# Design review of a minibinder against a DUF7146 domain protein

A tryptophan flanked by prolines marks the site on the target, a DUF7146 domain-containing protein from Sphingomonadaceae. Substitutions in a 69-residue minibinder were tried in successive mutants, each made from the running best. All structures and binding effects described here came from computation, not experiment.

Target: MAWFYAAPWPTFAPPLTIERLWSQAQSVPGTLGERYLGSRFLLPVPGDVRFHPRCPHGAKPNTVFKPALLVAVREGQRLVALQRIFLDPETARYTAKATIGSLGMGAWRGGGIGPTIGLAEGFETAWAWSRINNLPCWATLGSRRFGLVTIPDSVTELILAGDYDTAGRRAVNRASHRYASDNRLIRVDFPKGYKDWAQMLEALEAQKRGGGGEG

Starting binder: QDDDFDYDWFLSKEEHKKLMAEFAKQLTPEQFKLFKEYYEEAKKRYGIDEWTKEQLEILFEFFKKLLKQ

Predicted complex (target, then binder):
Amino acid sequence: MAWFYAAPWPTFAPPLTIERLWSQAQSVPGTLGERYLGSRFLLPVPGDVRFHPRCPHGAKPNTVFKPALLVAVREGQRLVALQRIFLDPETARYTAKATIGSLGMGAWRGGGIGPTIGLAEGFETAWAWSRINNLPCWATLGSRRFGLVTIPDSVTELILAGDYDTAGRRAVNRASHRYASDNRLIRVDFPKGYKDWAQMLEALEAQKRGGGGEG
Amino acid sequence: QDDDFDYDWFLSKEEHKKLMAEFAKQLTPEQFKLFKEYYEEAKKRYGIDEWTKEQLEILFEFFKKLLKQ
């Protein structure tokens, strides 16, 4: 166990920049962000995602402004961070991901909530799992944050939807111990045969298109 | 102006390195090794990819409190 596991940790106030970026952003349909999501089979557009046509990236004085998908991270009702997924205007593929703010115990929760939810590391993997399973799935936006994201008591079944690798198995194991509760069933779900749930979704969609060609 | 944007801006790679060197001057080599471990865990705990000067200074002040315990 690391020497700092019980150490005090600071709380960071959300920068005013977060609210400004979010308010400047627009809905995703009709934007480059929709093309990105569509190319990943991640439509319909989930909640708590917006598109920013000129999102700042990098430190002054070398700040560059690029189109980005903004993924909102909330702690309770508070917006505490934004993951910015920067997009290539020509290809609609992402070129970089960066988080502004402090994730704290928050998550992306745009897929909703119910008595059963999934928990995944990435935004794309969370929404992919949700599309495959027709259940809400939250994104932690970091493997170390499995077990740190606050899960409400109303969630009586939590499905840890980890990446299919050594780091994903470790994250799921830690979270299983941390989320255990008398009134909560913990289950584990890995995208067997694929690196992550987004890759699995893409493979499933490719199979549908190939199979459709035979009909 | 559209590009005149905000005050919580992130450290460049050079600024980050410079600030870490300033912290190292306030610590023994062994203490700085411990601070780097604390910092790496903080990155994962908070999910911070790009640090502001204020955030990193606050983290360092908390670390210094730990050294007094």

1. When Asp6→Glu/Tyr38→Phe was introduced into the starting binder, predicted binding was essentially unchanged. These conservative substitutions lengthened a loop acid and removed a hydroxyl from helix 2. Neither design had a reliable placement on the target, and the start remained the running best.

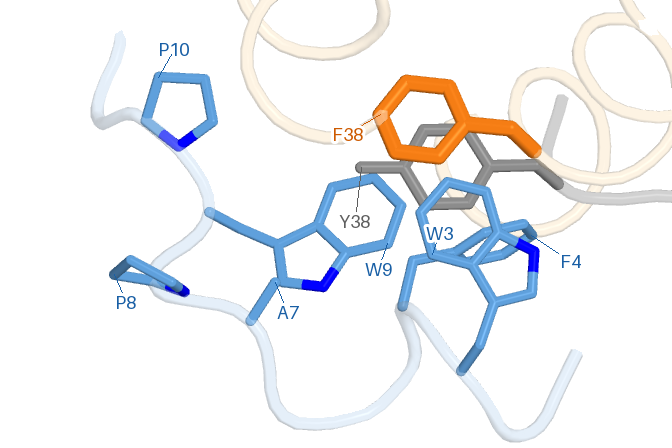
Tyr38→Phe with target Trp3, Phe4 and Ala7 to Pro10; in the close-ups, old side chains are gray, new ones orange and target residues blue. Throughout, dashed lines are the polar contacts of just the one model drawn; the text follows the consensus of the predictions, so the two can differ.

2. With Phe5→Met/Arg45→Lys/Ile58→Glu, the binder's predicted hold on the target loosened. The substitutions fell in the opening loop, helix 2 and helix 3, respectively. With no dependable binding mode, contacts could not explain the loss, and the mutant was dropped.

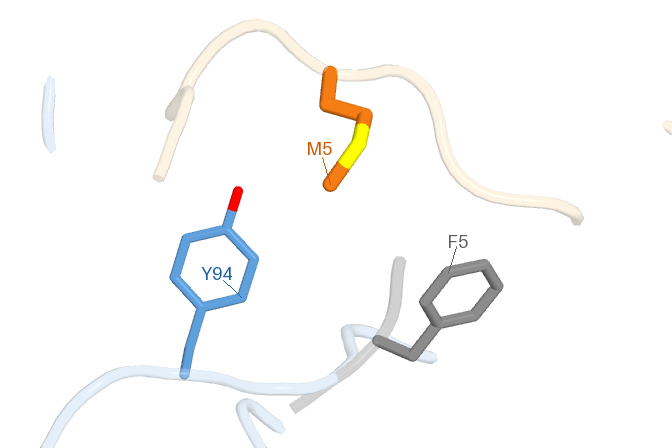
Phe5→Met with target Tyr94, the old binder laid onto the new pose.

3. Introduced into the running best, Phe5→Met/Tyr46→Ser produced no net change in predicted binding. Removing aromatic rings from the opening loop and helix 2 left the binder's placement uncertain, and the start was retained.

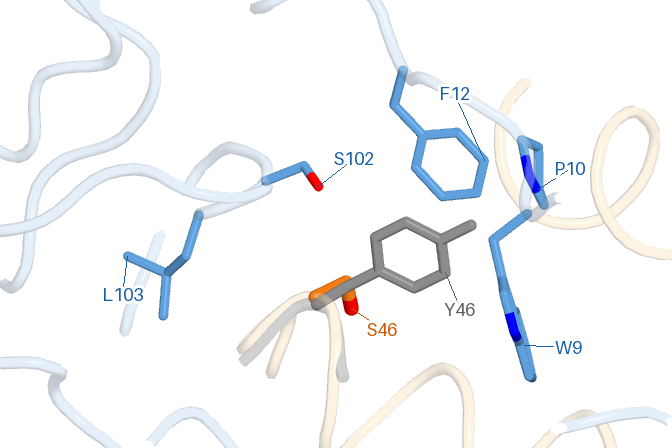
Tyr46→Ser with target Trp9, Pro10, Phe12, Ser102 and Leu103.

4. When Arg45→Pro/Gly47→Ile/Asp49→Val was introduced, predicted binding weakened. Proline may have disrupted helix 2, and branched side chains may have strained the following loop, but no trustworthy contacts supported either idea. None was kept.

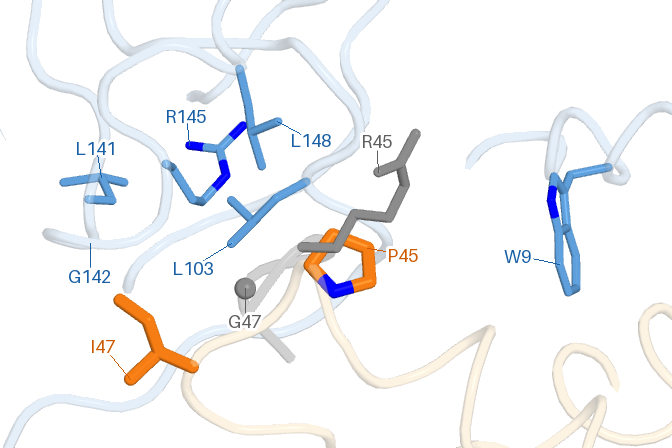
Arg45→Pro/Gly47→Ile with target Trp9, Leu103, Arg145 and Leu148.

5. With Lys13→Leu/Tyr46→Asn, the modelled hold tightened, and a well-defined complex emerged. Leu13, in helix 1, rested against target Ala59 and made a backbone hydrogen bond with Lys60. Asn46, in helix 2, touched target Phe12, hydrogen-bonded to Ser102 and paired its backbone with Leu103. A nonpolar residue beside alanine and an amide beside serine were plausible matches, though their contributions were not separated. This became the running best.

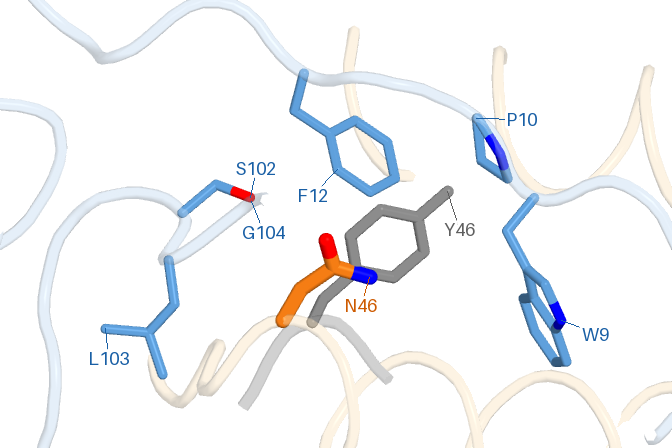
Tyr46→Asn with target Trp9, Phe12 and Ser102 to Gly104.

6. Introduced next, Trp9→Glu/Phe10→Tyr/Glu50→Leu produced a gain in predicted binding. The binder's loop residue Trp9 had only leaned on target Leu16. Glu9 also touched Pro15 and hydrogen-bonded to Thr17 and the backbone of Leu16 and Thr17, as suits a carboxylate at a helix's start. Tyr10 kept the contacts of Phe10. In the later loop, Leu50 exchanged a salt bridge to target Arg84 and a hydrogen bond to Gly58 for contact with Ala59. Glu9 seemed the likeliest contributor, but was not tested alone. All three were carried forward.

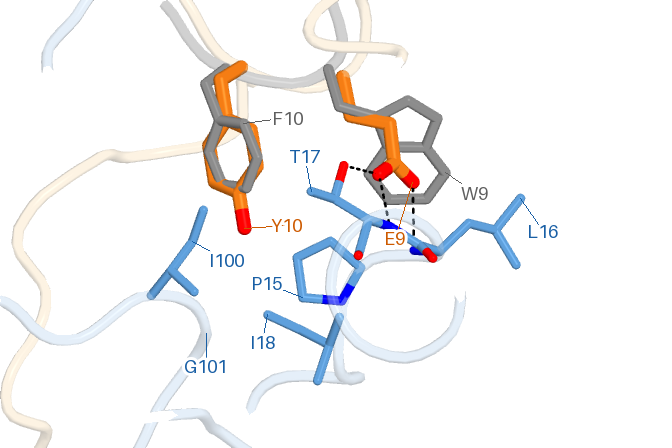
Phe10→Tyr/Trp9→Glu with target Pro15, Leu16, Thr17 and Ile100.

7. When Gly47→Trp/Leu59→Met was introduced, predicted binding weakened sharply and the complex became ill-defined. Gly47, just past helix 2, had grazed target Thr99 and Leu103, while Leu59 in helix 3 had lain against Pro10. A crowded turn or poorer helix packing could have been responsible. Both were rejected.

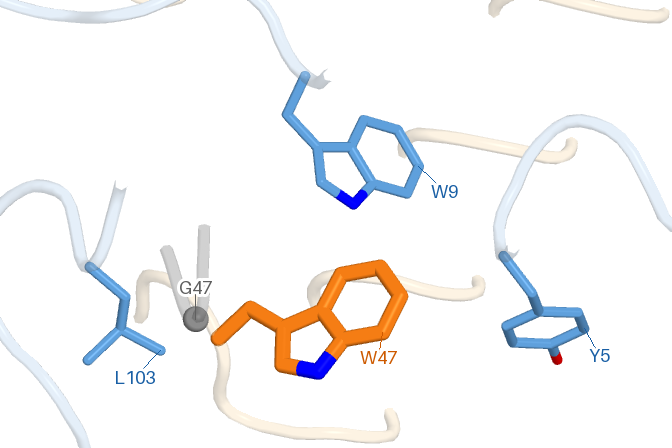
Gly47→Trp with target Tyr5, Trp9 and Leu103.

8. With Glu37→Lys/Leu50→Phe, the predicted hold loosened. Lys37 in helix 2 still touched target Phe4 but lacked the glutamate's hydrogen bond to Trp3. Phe50 spread beyond target Ala59 to Gly58 and Ile100. Elsewhere, binder Arg45 and Phe63 lost contact with target Arg145 and Trp3, respectively. The larger ring evidently did not offset the losses, and the mutant was discarded.

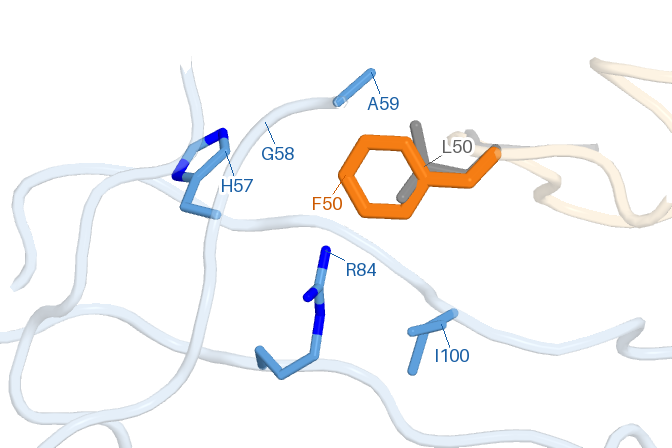
Leu50→Phe with target Gly58, Ala59, Arg84 and Ile100.

9. Introduced into the running best, Leu13→Lys/Asn46→Tyr produced no net change in computed binding, despite reversing mutant 5. Both backbone pairings survived. Lys13 lost contact with target Ala59, while Tyr46 traded the Ser102 hydrogen bond for one to the Pro10 backbone and added packing against Trp9 and Pro10. The earlier pair thus appeared dispensable by this stage, though Leu13 and Asn46 stayed.

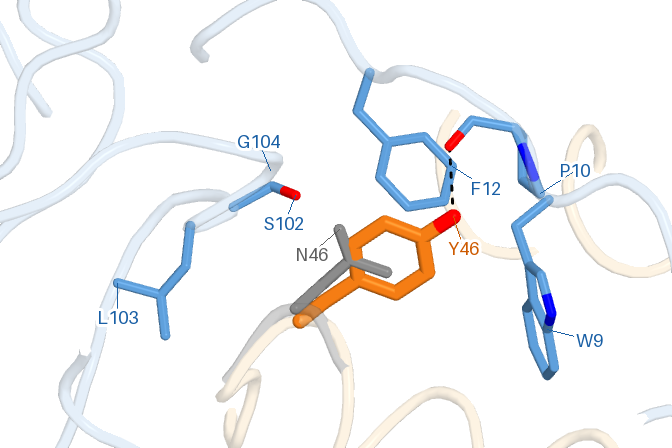
Asn46→Tyr with target Trp9, Pro10, Phe12 and Ser102.

10. When Asp6→Gly/Tyr10→Phe was introduced, predicted binding improved greatly. Gly6 kept the backbone hydrogen bond to target Thr17, and the restored Phe10 lay against Pro15, Thr17 and Ile100, as tyrosine had. These unchanged contacts did not explain the gain. Glycine may have relaxed the loop, or the largely nonpolar patch may have preferred a ring without a hydroxyl. Both were adopted.

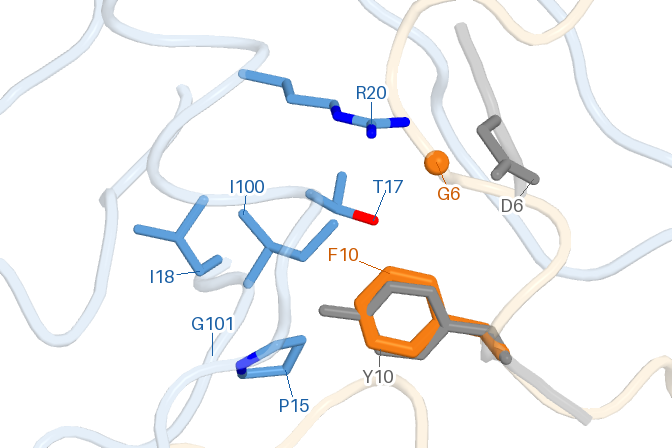
Tyr10→Phe/Asp6→Gly with target Pro15, Thr17, Arg20 and Ile100.

11. With Glu37→Met/Phe63→Asp, the modelled hold loosened drastically, leaving no reliable placement. Glu37 had only brushed target Met1, Trp3 and Phe4, whereas Phe63 in helix 3 had rested on Trp3. A charge in place of that ring was the likelier cause, perhaps also by disturbing the binder's fold. Neither was kept.

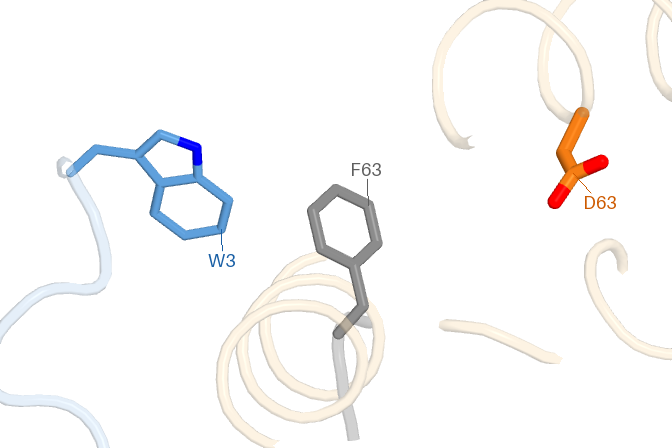
Phe63→Asp with target Trp3, the mutant laid onto the earlier design's pose.

12. Introduced together, Phe10→Asp/Leu59→Met produced a large loss in predicted binding, and the binding mode became uncertain. Aspartate was a poor chemical substitute for the ring against target Pro15, Thr17 and Ile100. However, Met59, replacing the leucine beside target Pro10, had also featured in mutant 7, so it could not be cleared. The running best stood.

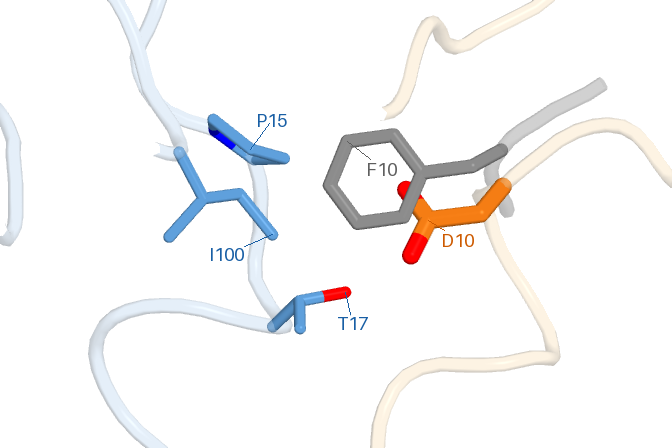
Phe10→Asp with target Pro15, Thr17 and Ile100.

13. When Glu9→Trp/Gly47→Tyr/Phe62→Trp was introduced, predicted binding fell steeply and no dependable complex remained. The mutant removed the carboxylate beside target Leu16 and Thr17, again put a ring in the glycine turn, and enlarged the helix 3 residue that had covered target Pro8, Trp9 and Pro10. Any of these could have mattered, and all were dropped.

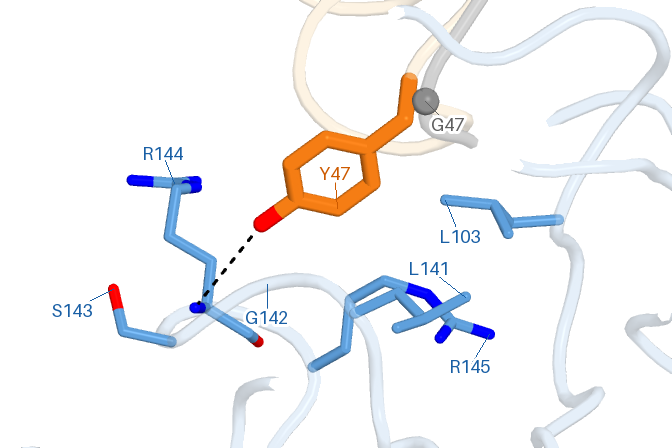
Gly47→Tyr with target Leu103 and Leu141 to Arg145.

14. With Phe5→Val/Tyr7→Phe, the predicted hold was about the same. Phe5 in the opening loop had touched target Leu21, Gln24, His52 and Phe65, while Val5 merely skimmed Arg20. Phe7 lost the hydrogen bond to the target's Gly58 backbone but kept Pro56, Thr63 and Ile100 and added Thr17. The contacts did not explain why losing so much packing cost so little. The running best was retained.

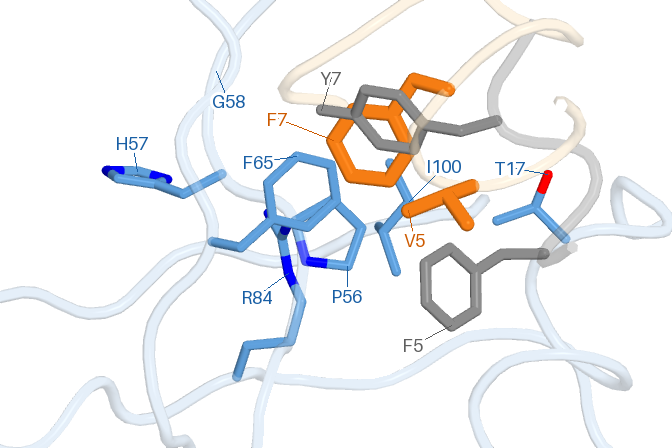
Tyr7→Phe/Phe5→Val with target Thr17, Pro56, Gly58, Phe65 and Ile100.

15. Introduced into helix 2, Glu37→Arg/Ala42→Ile produced a gain in predicted binding. Arg37 only grazed target Met1, while Ile42 offered Trp9 more hydrocarbon than alanine had. Binder Tyr38 shifted from target Trp9 to Ala7, Leu34 reached Phe4, and Glu41 left Phe4 and Trp9. A better fit around the tryptophan was a reasonable inference, though Ile42 was not isolated. Both were carried forward.

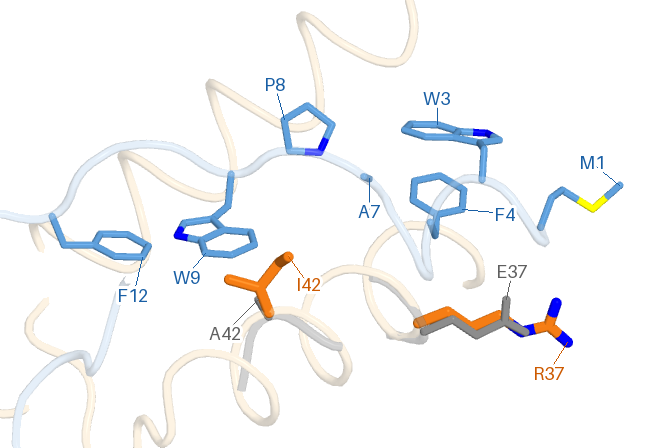
Ala42→Ile/Glu37→Arg with target Met1, Phe4, Ala7 and Trp9.

16. When Asn46→Tyr/Phe62→His was introduced, predicted binding weakened. Tyr46 gave up hydrogen bonds to target Trp9, Ser102 and Gly104, bonding instead to the Pro10 backbone and lying against Pro10, Phe12 and Gly104. The smaller, more polar His62 kept target Pro10 but lost Pro8 and Trp9. Since Tyr46 had been tolerated in mutant 9, histidine was the stronger suspect, although the background differed. Both were rejected.

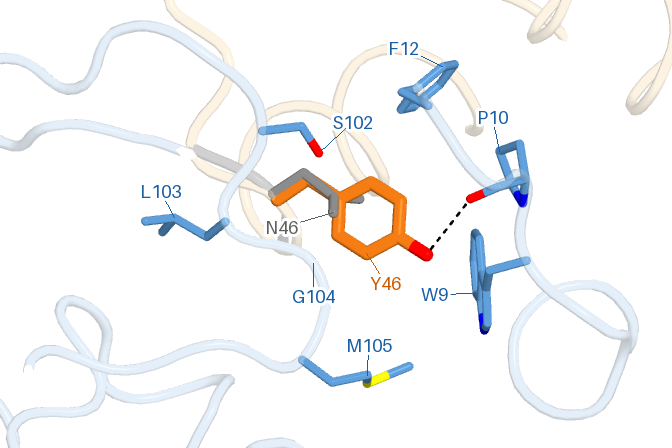
Asn46→Tyr with target Trp9, Pro10, Phe12, Ser102 and Gly104.

17. With Ile42→Glu/Leu59→Val, the computed hold loosened. Glu42 left target Trp9 for Pro10, and the shorter Val59 kept Phe12 but lost Pro10. Binder Tyr38 also lost its contacts with target Ala7 and Pro8. Added charge and reduced bulk probably both suited this nonpolar stretch poorly, and neither was kept.

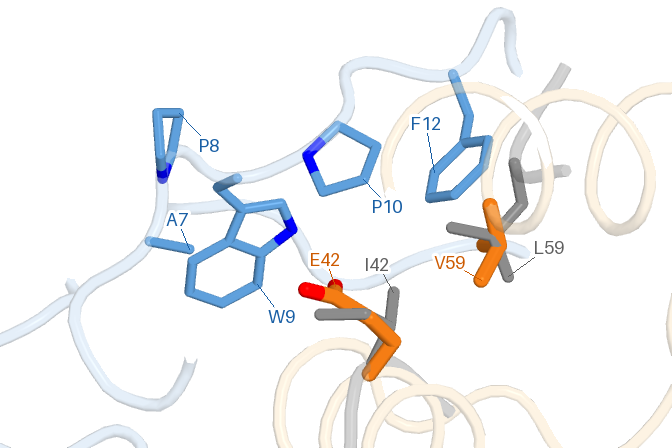
Ile42→Glu/Leu59→Val with target Ala7 to Pro10 and Phe12.

The best design overall was mutant 15, which had a well-defined modelled interface and was predicted to bind far better than the start. It carried Asp6→Gly/Trp9→Glu/Lys13→Leu/Glu37→Arg/Ala42→Ile/Tyr46→Asn/Glu50→Leu.

Final binder: QDDDFGYDEFLSLEEHKKLMAEFAKQLTPEQFKLFKRYYEEIKKRNGIDLWTKEQLEILFEFFKKLLKQ

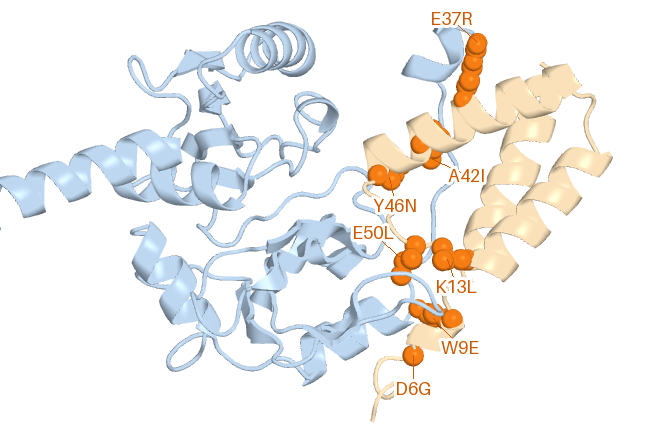
The final complex, with the target pale blue, the binder pale orange and side chains that differ from the start as orange spheres.

The predictions favored nonpolar cover for the target's stretch from Trp3 to Phe12. Binder Ile42 met Trp9, Leu59 met Pro10 and Phe12, and Phe62 spanned Pro8 to Pro10, with Tyr38 beside Phe4 and Ala7. Asn46 added hydrogen bonds to target Trp9 and Ser102, although tyrosine could serve there in an earlier background.

In the binder's opening loop, the predictions favored glycine at 6, a carboxylate at 9 for the helix beginning at target Leu16, and phenylalanine at 10 against Pro15 and Ile100. Positions 5 and 7 tolerated the changes tried in mutant 14. Around the edges, binder Asp2, Asp8, Glu41 and Asp49 formed modelled salt bridges with target Arg54, Lys60, Arg144 and Arg84, respectively, though their individual value was not established.

The predictions disfavored mutants with acids at binder positions 10, 42 or 63, bulk in place of Gly47, or replacements for Leu59 or Phe62. Because every mutant combined substitutions, these cautions rest on the combinations tested and remain inferences for any single position.